# Fitting a nanobody to a SnoaL-like domain

Let's begin with a phenylalanine. It sits in a helix of our target, a SnoaL-like domain-containing protein from Actinomycetota, and our starting nanobody gathers its CDR3 loop around it.

The target: MGRDAVTGWVERYEQAWRAQDVDGLDRLFAEDARYLRSPYDPEPLEGLDAIRGFWADPTPFTMTAAVIAADGPDAVVRVEVRYGGDKPQEYRDLWVLRFGPDGRAELFEEWAYWPEKTYTVAE

The starting binder: QVQLQESGGGLVQAGGSLRLSCVASGRNISDWPMVWFRQAPGKERKFVAAIRDGYTSYAESVKGRFTISRDNAKNTVHLQMNSLKPEDTAVYYCHSRLDWFSPFYWGKGTQVTVSS

Modelled complex:
Amino acid sequence: MGRDAVTGWVERYEQAWRAQDVDGLDRLFAEDARYLRSPYDPEPLEGLDAIRGFWADPTPFTMTAAVIAADGPDAVVRVEVRYGGDKPQEYRDLWVLRFGPDGRAELFEEWAYWPEKTYTVAE
Amino acid sequence: QVQLQESGGGLVQAGGSLRLSCVASGRNISDWPMVWFRQAPGKERKFVAAIRDGYTSYAESVKGRFTISRDNAKNTVHLQMNSLKPEDTAVYYCHSRLDWFSPFYWGKGTQVTVSS
Repeated sequence: MGRDAVTGWVERYEQAWRAQDVDGLDRLFAEDARYLRSPYDPEPLEGLDAIRGFWADPTPFTMTAAVIAADGPDAVVRVEVRYGGDKPQEYRDLWVLRFGPDGRAELFEEWAYWPEKTYTVAE
Repeated sequence: QVQLQESGGGLVQAGGSLRLSCVASGRNISDWPMVWFRQAPGKERKFVAAIRDGYTSYAESVKGRFTISRDNAKNTVHLQMNSLKPEDTAVYYCHSRLDWFSPFYWGKGTQVTVSS
């Protein structure tokens, strides 16, 4: 995947997110994709069914994204998101991506930092 | 321990209405998205509706007929289903990510059957 293709994928991701096109995630993620909410995610999301469940969130947001690296099937995207709503949230993220031959993500791994949250997960 | 429990399913004739409820325990739902999915026999689980704060979204197939709402005092999410059709027949599941870094929570589901 070249940088332009990764940029196009990120744009489609944002469009789907803004529209809450949860059922249409099969155009972005492979059927057996893995989604890690952090490098040490205690329960990675396996497959589209799990990803769709996590992914739905109608909260308005703004985002910026920049492709930092693209090397063959692998890419890194720097992202900043701000949620609106009753309790506004912001975070900075790195999306570590691996793409399949059809241009759908097979791995989506977040390295997100919130001002107020820890990275350790309670067991 | 976090648990989600759906209720309110049943058998109804086409054109009828049902109201589903999902009660959460162990965590407060007010800060996180709450989502309804449904699964027809032999089909993949499909998105129905989501709510967070005052914002809602719906699958196109249910827009105008279904309404998602929540009652934070009772830690409960509702799905009001009007003008039901046979194609709405499914097990309906409540789902939430009540903490970004915690395991996801699915209810056990409640069966909705819409007869012709």

Every structure and binding effect here is calculated, and none is measured. Numbering runs sequentially along each chain, without an antibody scheme.

That phenylalanine is the target's F54. The binder's framework covers the neighbouring R52 and G53, while CDR1 and CDR2 meet the target loop from A56 to P60. We compare each step with the parent sequence, the best design so far.

## 1. P103→I and F104→M

Together, P103→I and F104→M appear inconsequential for predicted binding. In CDR3, isoleucine only grazes the target's E43, as proline does. Methionine keeps the phenylalanine's contacts with the target's L45 and F54 and adds G53, so a flexible hydrophobic chain seems able to replace the ring. We keep the parent.

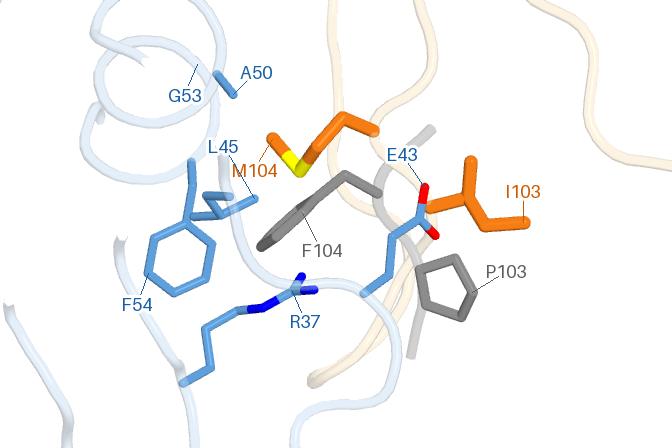
P103→I and F104→M with target R37, E43, L45, G53 and F54, showing old side chains in gray, new ones in orange and target residues in blue. Here and below, any dashes link polar atoms that lie close in one sampled model; some don't hold up in repeat predictions, and the text doesn't count them.

## 2. G54→E

Compared with the parent sequence, the binder carrying G54→E shows no real change in computed affinity. Neither glycine nor glutamate at this CDR2 position touches the target consistently, which probably explains the indifference. The parent stays.

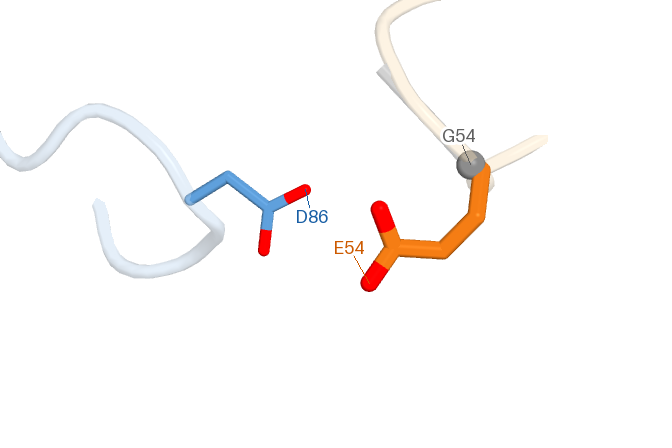
G54→E with target D86.

## 3. P103→S

P103→S yields a binder predicted to be about equivalent to its parent. A glancing contact with the target's E43 gives way to equally faint ones with R37 and F54. Position 103 looks peripheral, and we leave it as proline.

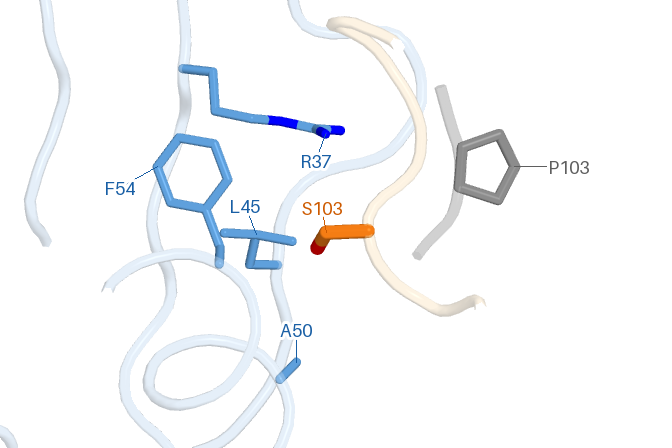
P103→S with target R37, L45 and F54, the old binder laid onto the new pose.

## 4. A50→F

It would seem that A50→F leaves predicted affinity far lower. The binder's alanine, in CDR2, rests against the target's P58; with phenylalanine, no reliable bound arrangement emerges. The likely reading is that a ring cannot fit where a methyl group does. We drop it.

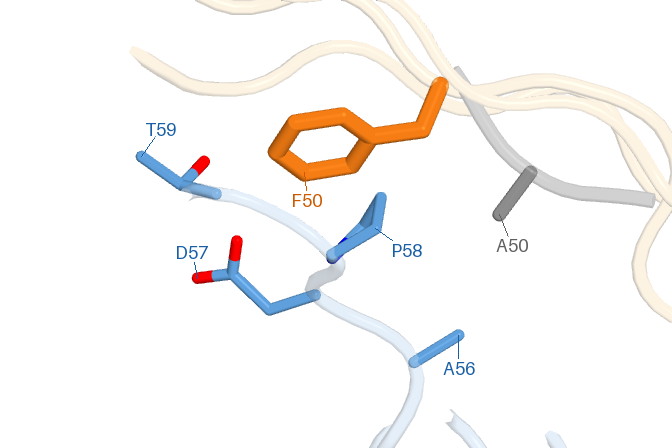
A50→F with target A56, D57, P58 and T59.

## 5. R52→F and D53→Y

R52→F with D53→Y raises a flag: the prediction is a loss of affinity. The binder's R52, in CDR2, forms a salt bridge with the target's D57 and lies against P58. Phenylalanine keeps only the P58 contact. Tyrosine at 53 merely brushes the target's D86 and K87, where aspartate brushes D86. Leaving D57 without this polar partner may be the cost, though we can't separate the mutations. Neither is kept.

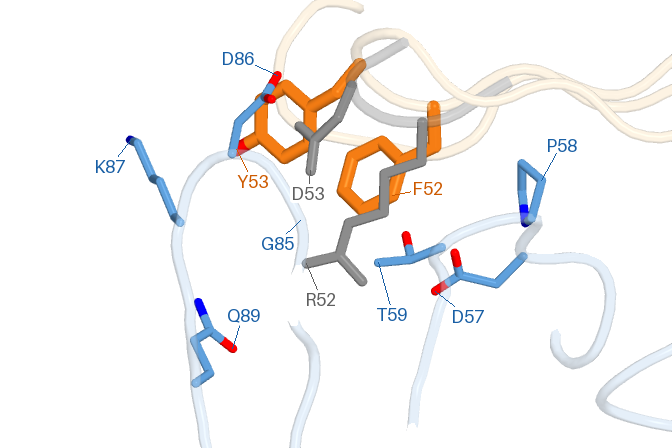
R52→F and D53→Y with target D57, P58, D86 and K87.

## 6. R52→T

R52→T appears to make little difference to modelled binding. Threonine replaces the salt bridge with a hydrogen bond to the target's D57 and still meets P58. Elsewhere, the binder's F101 gains the target's R37, and its Y55 loses T59. So a polar partner for D57 may be enough here, even without a charge. Arginine stays.

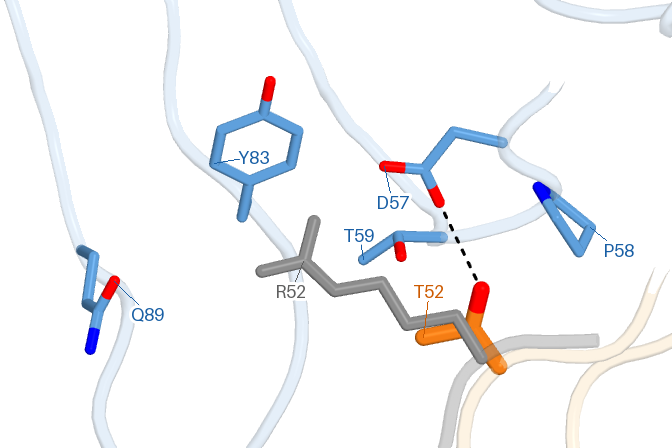
R52→T with target D57, P58 and T59.

## 7. G54→E and R97→H

Against the parent sequence, the binder carrying G54→E and R97→H shows a gain in predicted affinity. In CDR3, histidine keeps the arginine's contact with the target's F54 but gives up its salt bridge to D57. The new glutamate lies near the target's D86, a like charge.

Those contacts hardly explain a gain. Since G54→E alone is neutral, histidine is the likelier cause, perhaps because a compact ring sits better beside the target's F54. Both mutations enter the parent sequence.

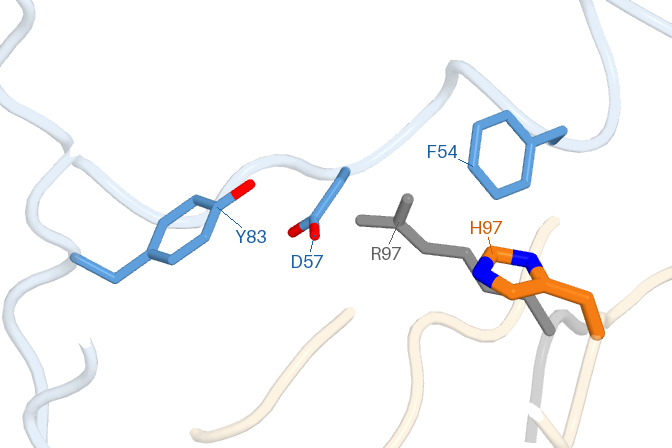
R97→H with target F54, D57 and Y83.

## 8. A50→I

Applied to this new parent, A50→I yields a much looser binder in the prediction. Isoleucine reaches the target's A56 as well as P58, but look at what goes. The binder's P33 loses the target's D57, its V35 loses A56, and its S102 loses a backbone hydrogen bond to R37. The extra bulk seems to wedge the surfaces apart, so we keep alanine.

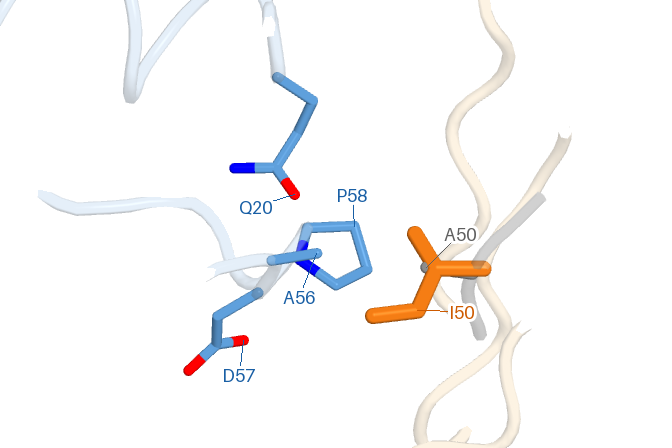
A50→I with target Q20, A56, D57 and P58.

## 9. I51→V and Y55→R

I51→V with Y55→R would seem to leave computed affinity much lower. Both are in CDR2, where I51 only skims the target's P58, while Y55 spreads across P58, T59, P60 and G85. The mutant has no trustworthy pose to inspect. A flat ring suits a proline-rich surface, so I suspect the loss of tyrosine, without a single mutant to confirm it. The parent stands.

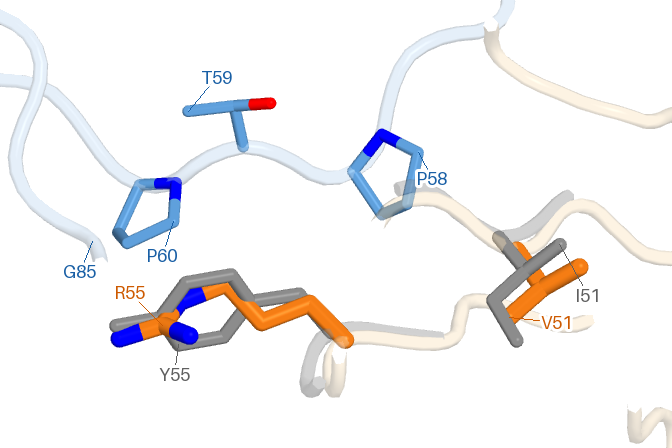
I51→V and Y55→R with target P58, T59, P60 and G85.

## 10. P33→F and S57→P

The flag on P33→F with S57→P is a large predicted loss of affinity. In the parent, P33 of CDR1 touches the target's D57, and S57 of CDR2 touches its Q20. Afterwards, the binder cannot be placed with confidence. Phenylalanine may crowd the interface, or proline may distort the backbone. We discard both.

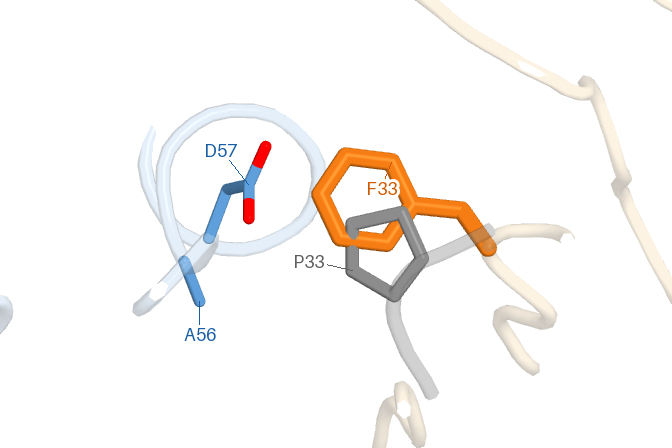
P33→F with target A56 and D57.

## 11. D31→P and F101→V

D31→P and F101→V together appear neutral for computed binding. Proline removes a salt bridge from CDR1 to the target's K87. In CDR3, phenylalanine's light touch on the target's S38 and P42 becomes valine's light touch on P42 and E43. Neither original side chain seems essential, but with no gain the parent remains.

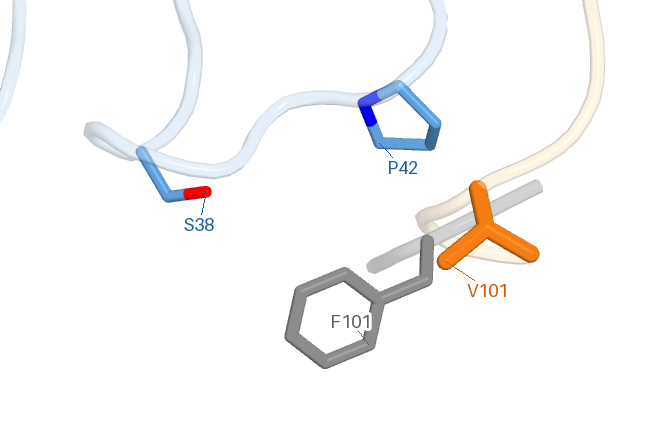
F101→V with target S38 and P42.

## 12. P33→V

Relative to its parent, the binder carrying P33→V shows a large gain in predicted affinity. Valine lies against the target's D57, just as proline does. The difference turns up in CDR3, where the binder's H97 now hydrogen-bonds to the target backbone at G53, F54 and A56.

Valine stays compact while freeing the backbone from proline's ring, which plausibly lets the neighbouring histidine settle into place. This becomes our parent sequence.

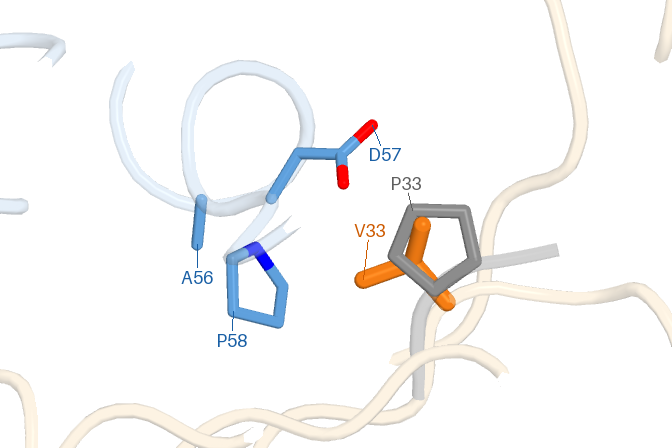
P33→V with target A56, D57 and P58.

## 13. T56→M

T56→M gives a binder that is expected to match its parent. Threonine and methionine at this CDR2 position both make only marginal contact with the target's P58, so the longer chain apparently finds nothing to fill. We keep threonine.

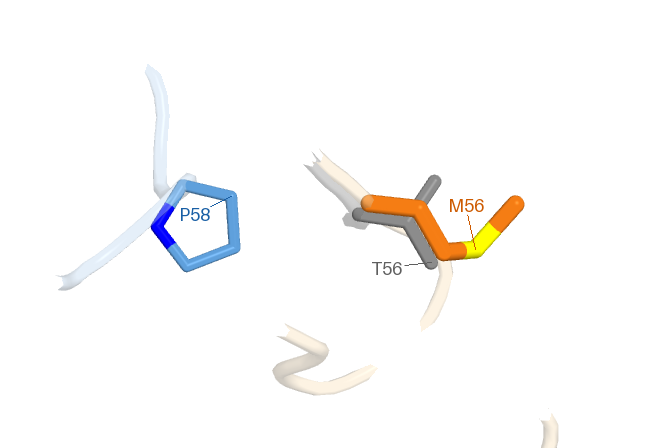
T56→M with target P58.

## 14. A50→I and F104→Y

It seems that A50→I with F104→Y leaves modelled affinity far lower. Isoleucine again adds the target's A56 to P58, while the binder's V33 loses D57 and its V35 and F47 lose A56. Tyrosine at 104 keeps the target's L45 but lets go of R37 and E43. New contacts from the binder's W100 to R37 and F101 to S38 evidently don't compensate.

A50→I is damaging by itself in step 8, so we can't pin this on tyrosine. Neither goes forward.

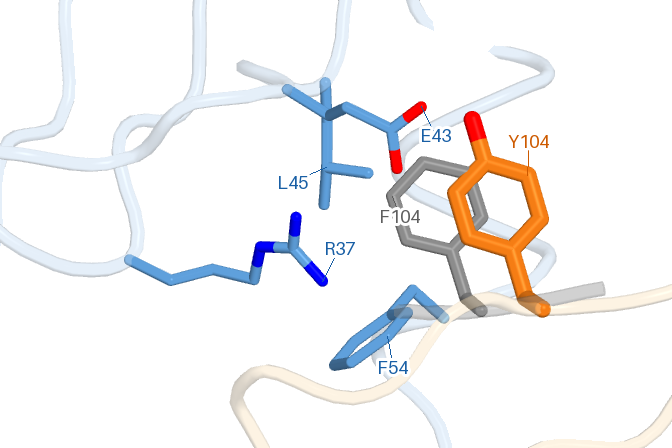
F104→Y with target R37, E43, L45 and F54.

## 15. H95→Q and W100→Y

For H95→Q with W100→Y, the prediction flags a steep drop in affinity. Both are in CDR3. Glutamine preserves the hydrogen bond to the target's G53 backbone but loses histidine's snug fit there. The parent's tryptophan spans the target's R37, F54, Y91, E110 and W114, and hydrogen-bonds to E110. Tyrosine gains a backbone bond to R37, but loses Y91, W114 and the bond to E110.

The binder's H97 also loses its bond to the target's G53, amid other shifts. A smaller ring at 100 may underfill the site, though either mutation could be responsible. We stay with the parent.

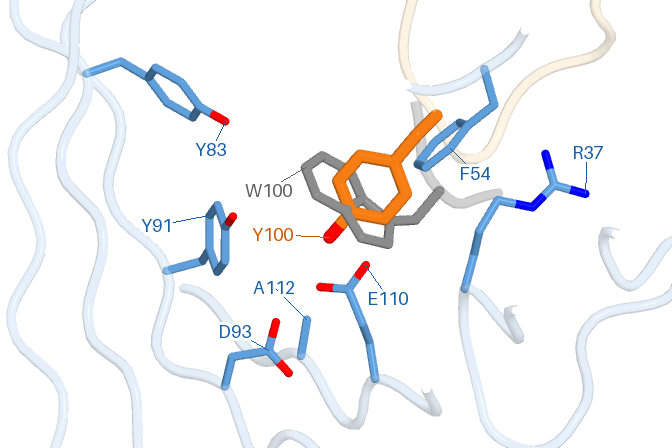
W100→Y with target R37, F54, Y91 and E110.

## 16. V35→P and S102→P

V35→P and S102→P appear strongly detrimental to predicted binding. Proline at 35, in CDR1, still meets the target's A56. At 102, in CDR3, the backbone hydrogen bond to the target's R37 disappears, and the binder's F104 leaves E43 and L45. The binder's E54 and D99 also end up near like charges, the target's D86 and D57. Proline has no amide hydrogen and restricts the backbone, so either substitution could upset the fit. We keep neither.

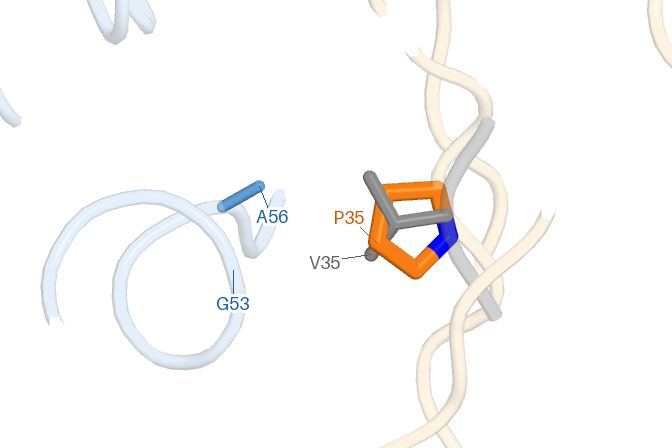
V35→P with target G53 and A56.

## What this target wants

The best design comes from step 12. It carries P33→V, G54→E and R97→H, and is predicted to bind far better than the start, with a confidently modelled interface.

Its sequence: QVQLQESGGGLVQAGGSLRLSCVASGRNISDWVMVWFRQAPGKERKFVAAIRDEYTSYAESVKGRFTISRDNAKNTVHLQMNSLKPEDTAVYYCHSHLDWFSPFYWGKGTQVTVSS

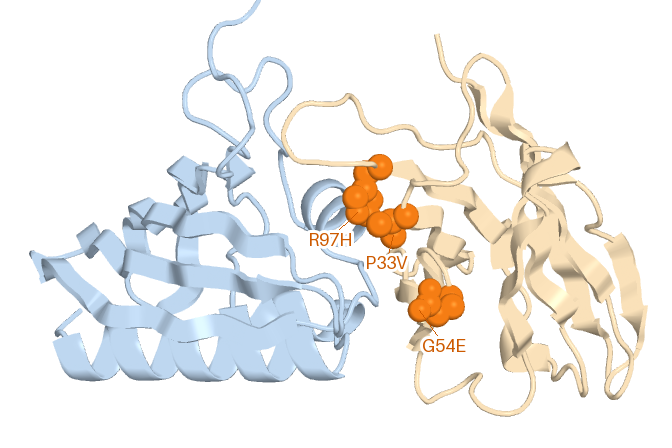
The whole final complex, with the target in pale blue, the binder in pale orange and the side chains that differ from the start as orange spheres.

The predictions favor a close fit along the target's G53 to P60. On the binder, that means compact valines at 33 and 35, alanine at 50, and histidines at 95 and 97 to hydrogen-bond with the target backbone. They also favor a polar partner for the target's D57 at binder position 52, and a tyrosine at 55 over the target's prolines.

Around the target's F54 and R37, they favor keeping the binder's broad W100, the backbone bond from S102 and a hydrophobic side chain at 104. Several of these preferences rest on paired mutations. The binder's framework F37, F47 and W106 cover the target's helices, but go untested.

Binder positions 31, 54, 56, 101 and 103 look tolerant. Above all, avoid bulk at 50, and be wary of a large ring at 33 or new prolines at 35, 57 and 102. Extra salt bridges appear to count for less here than letting the two surfaces sit close together.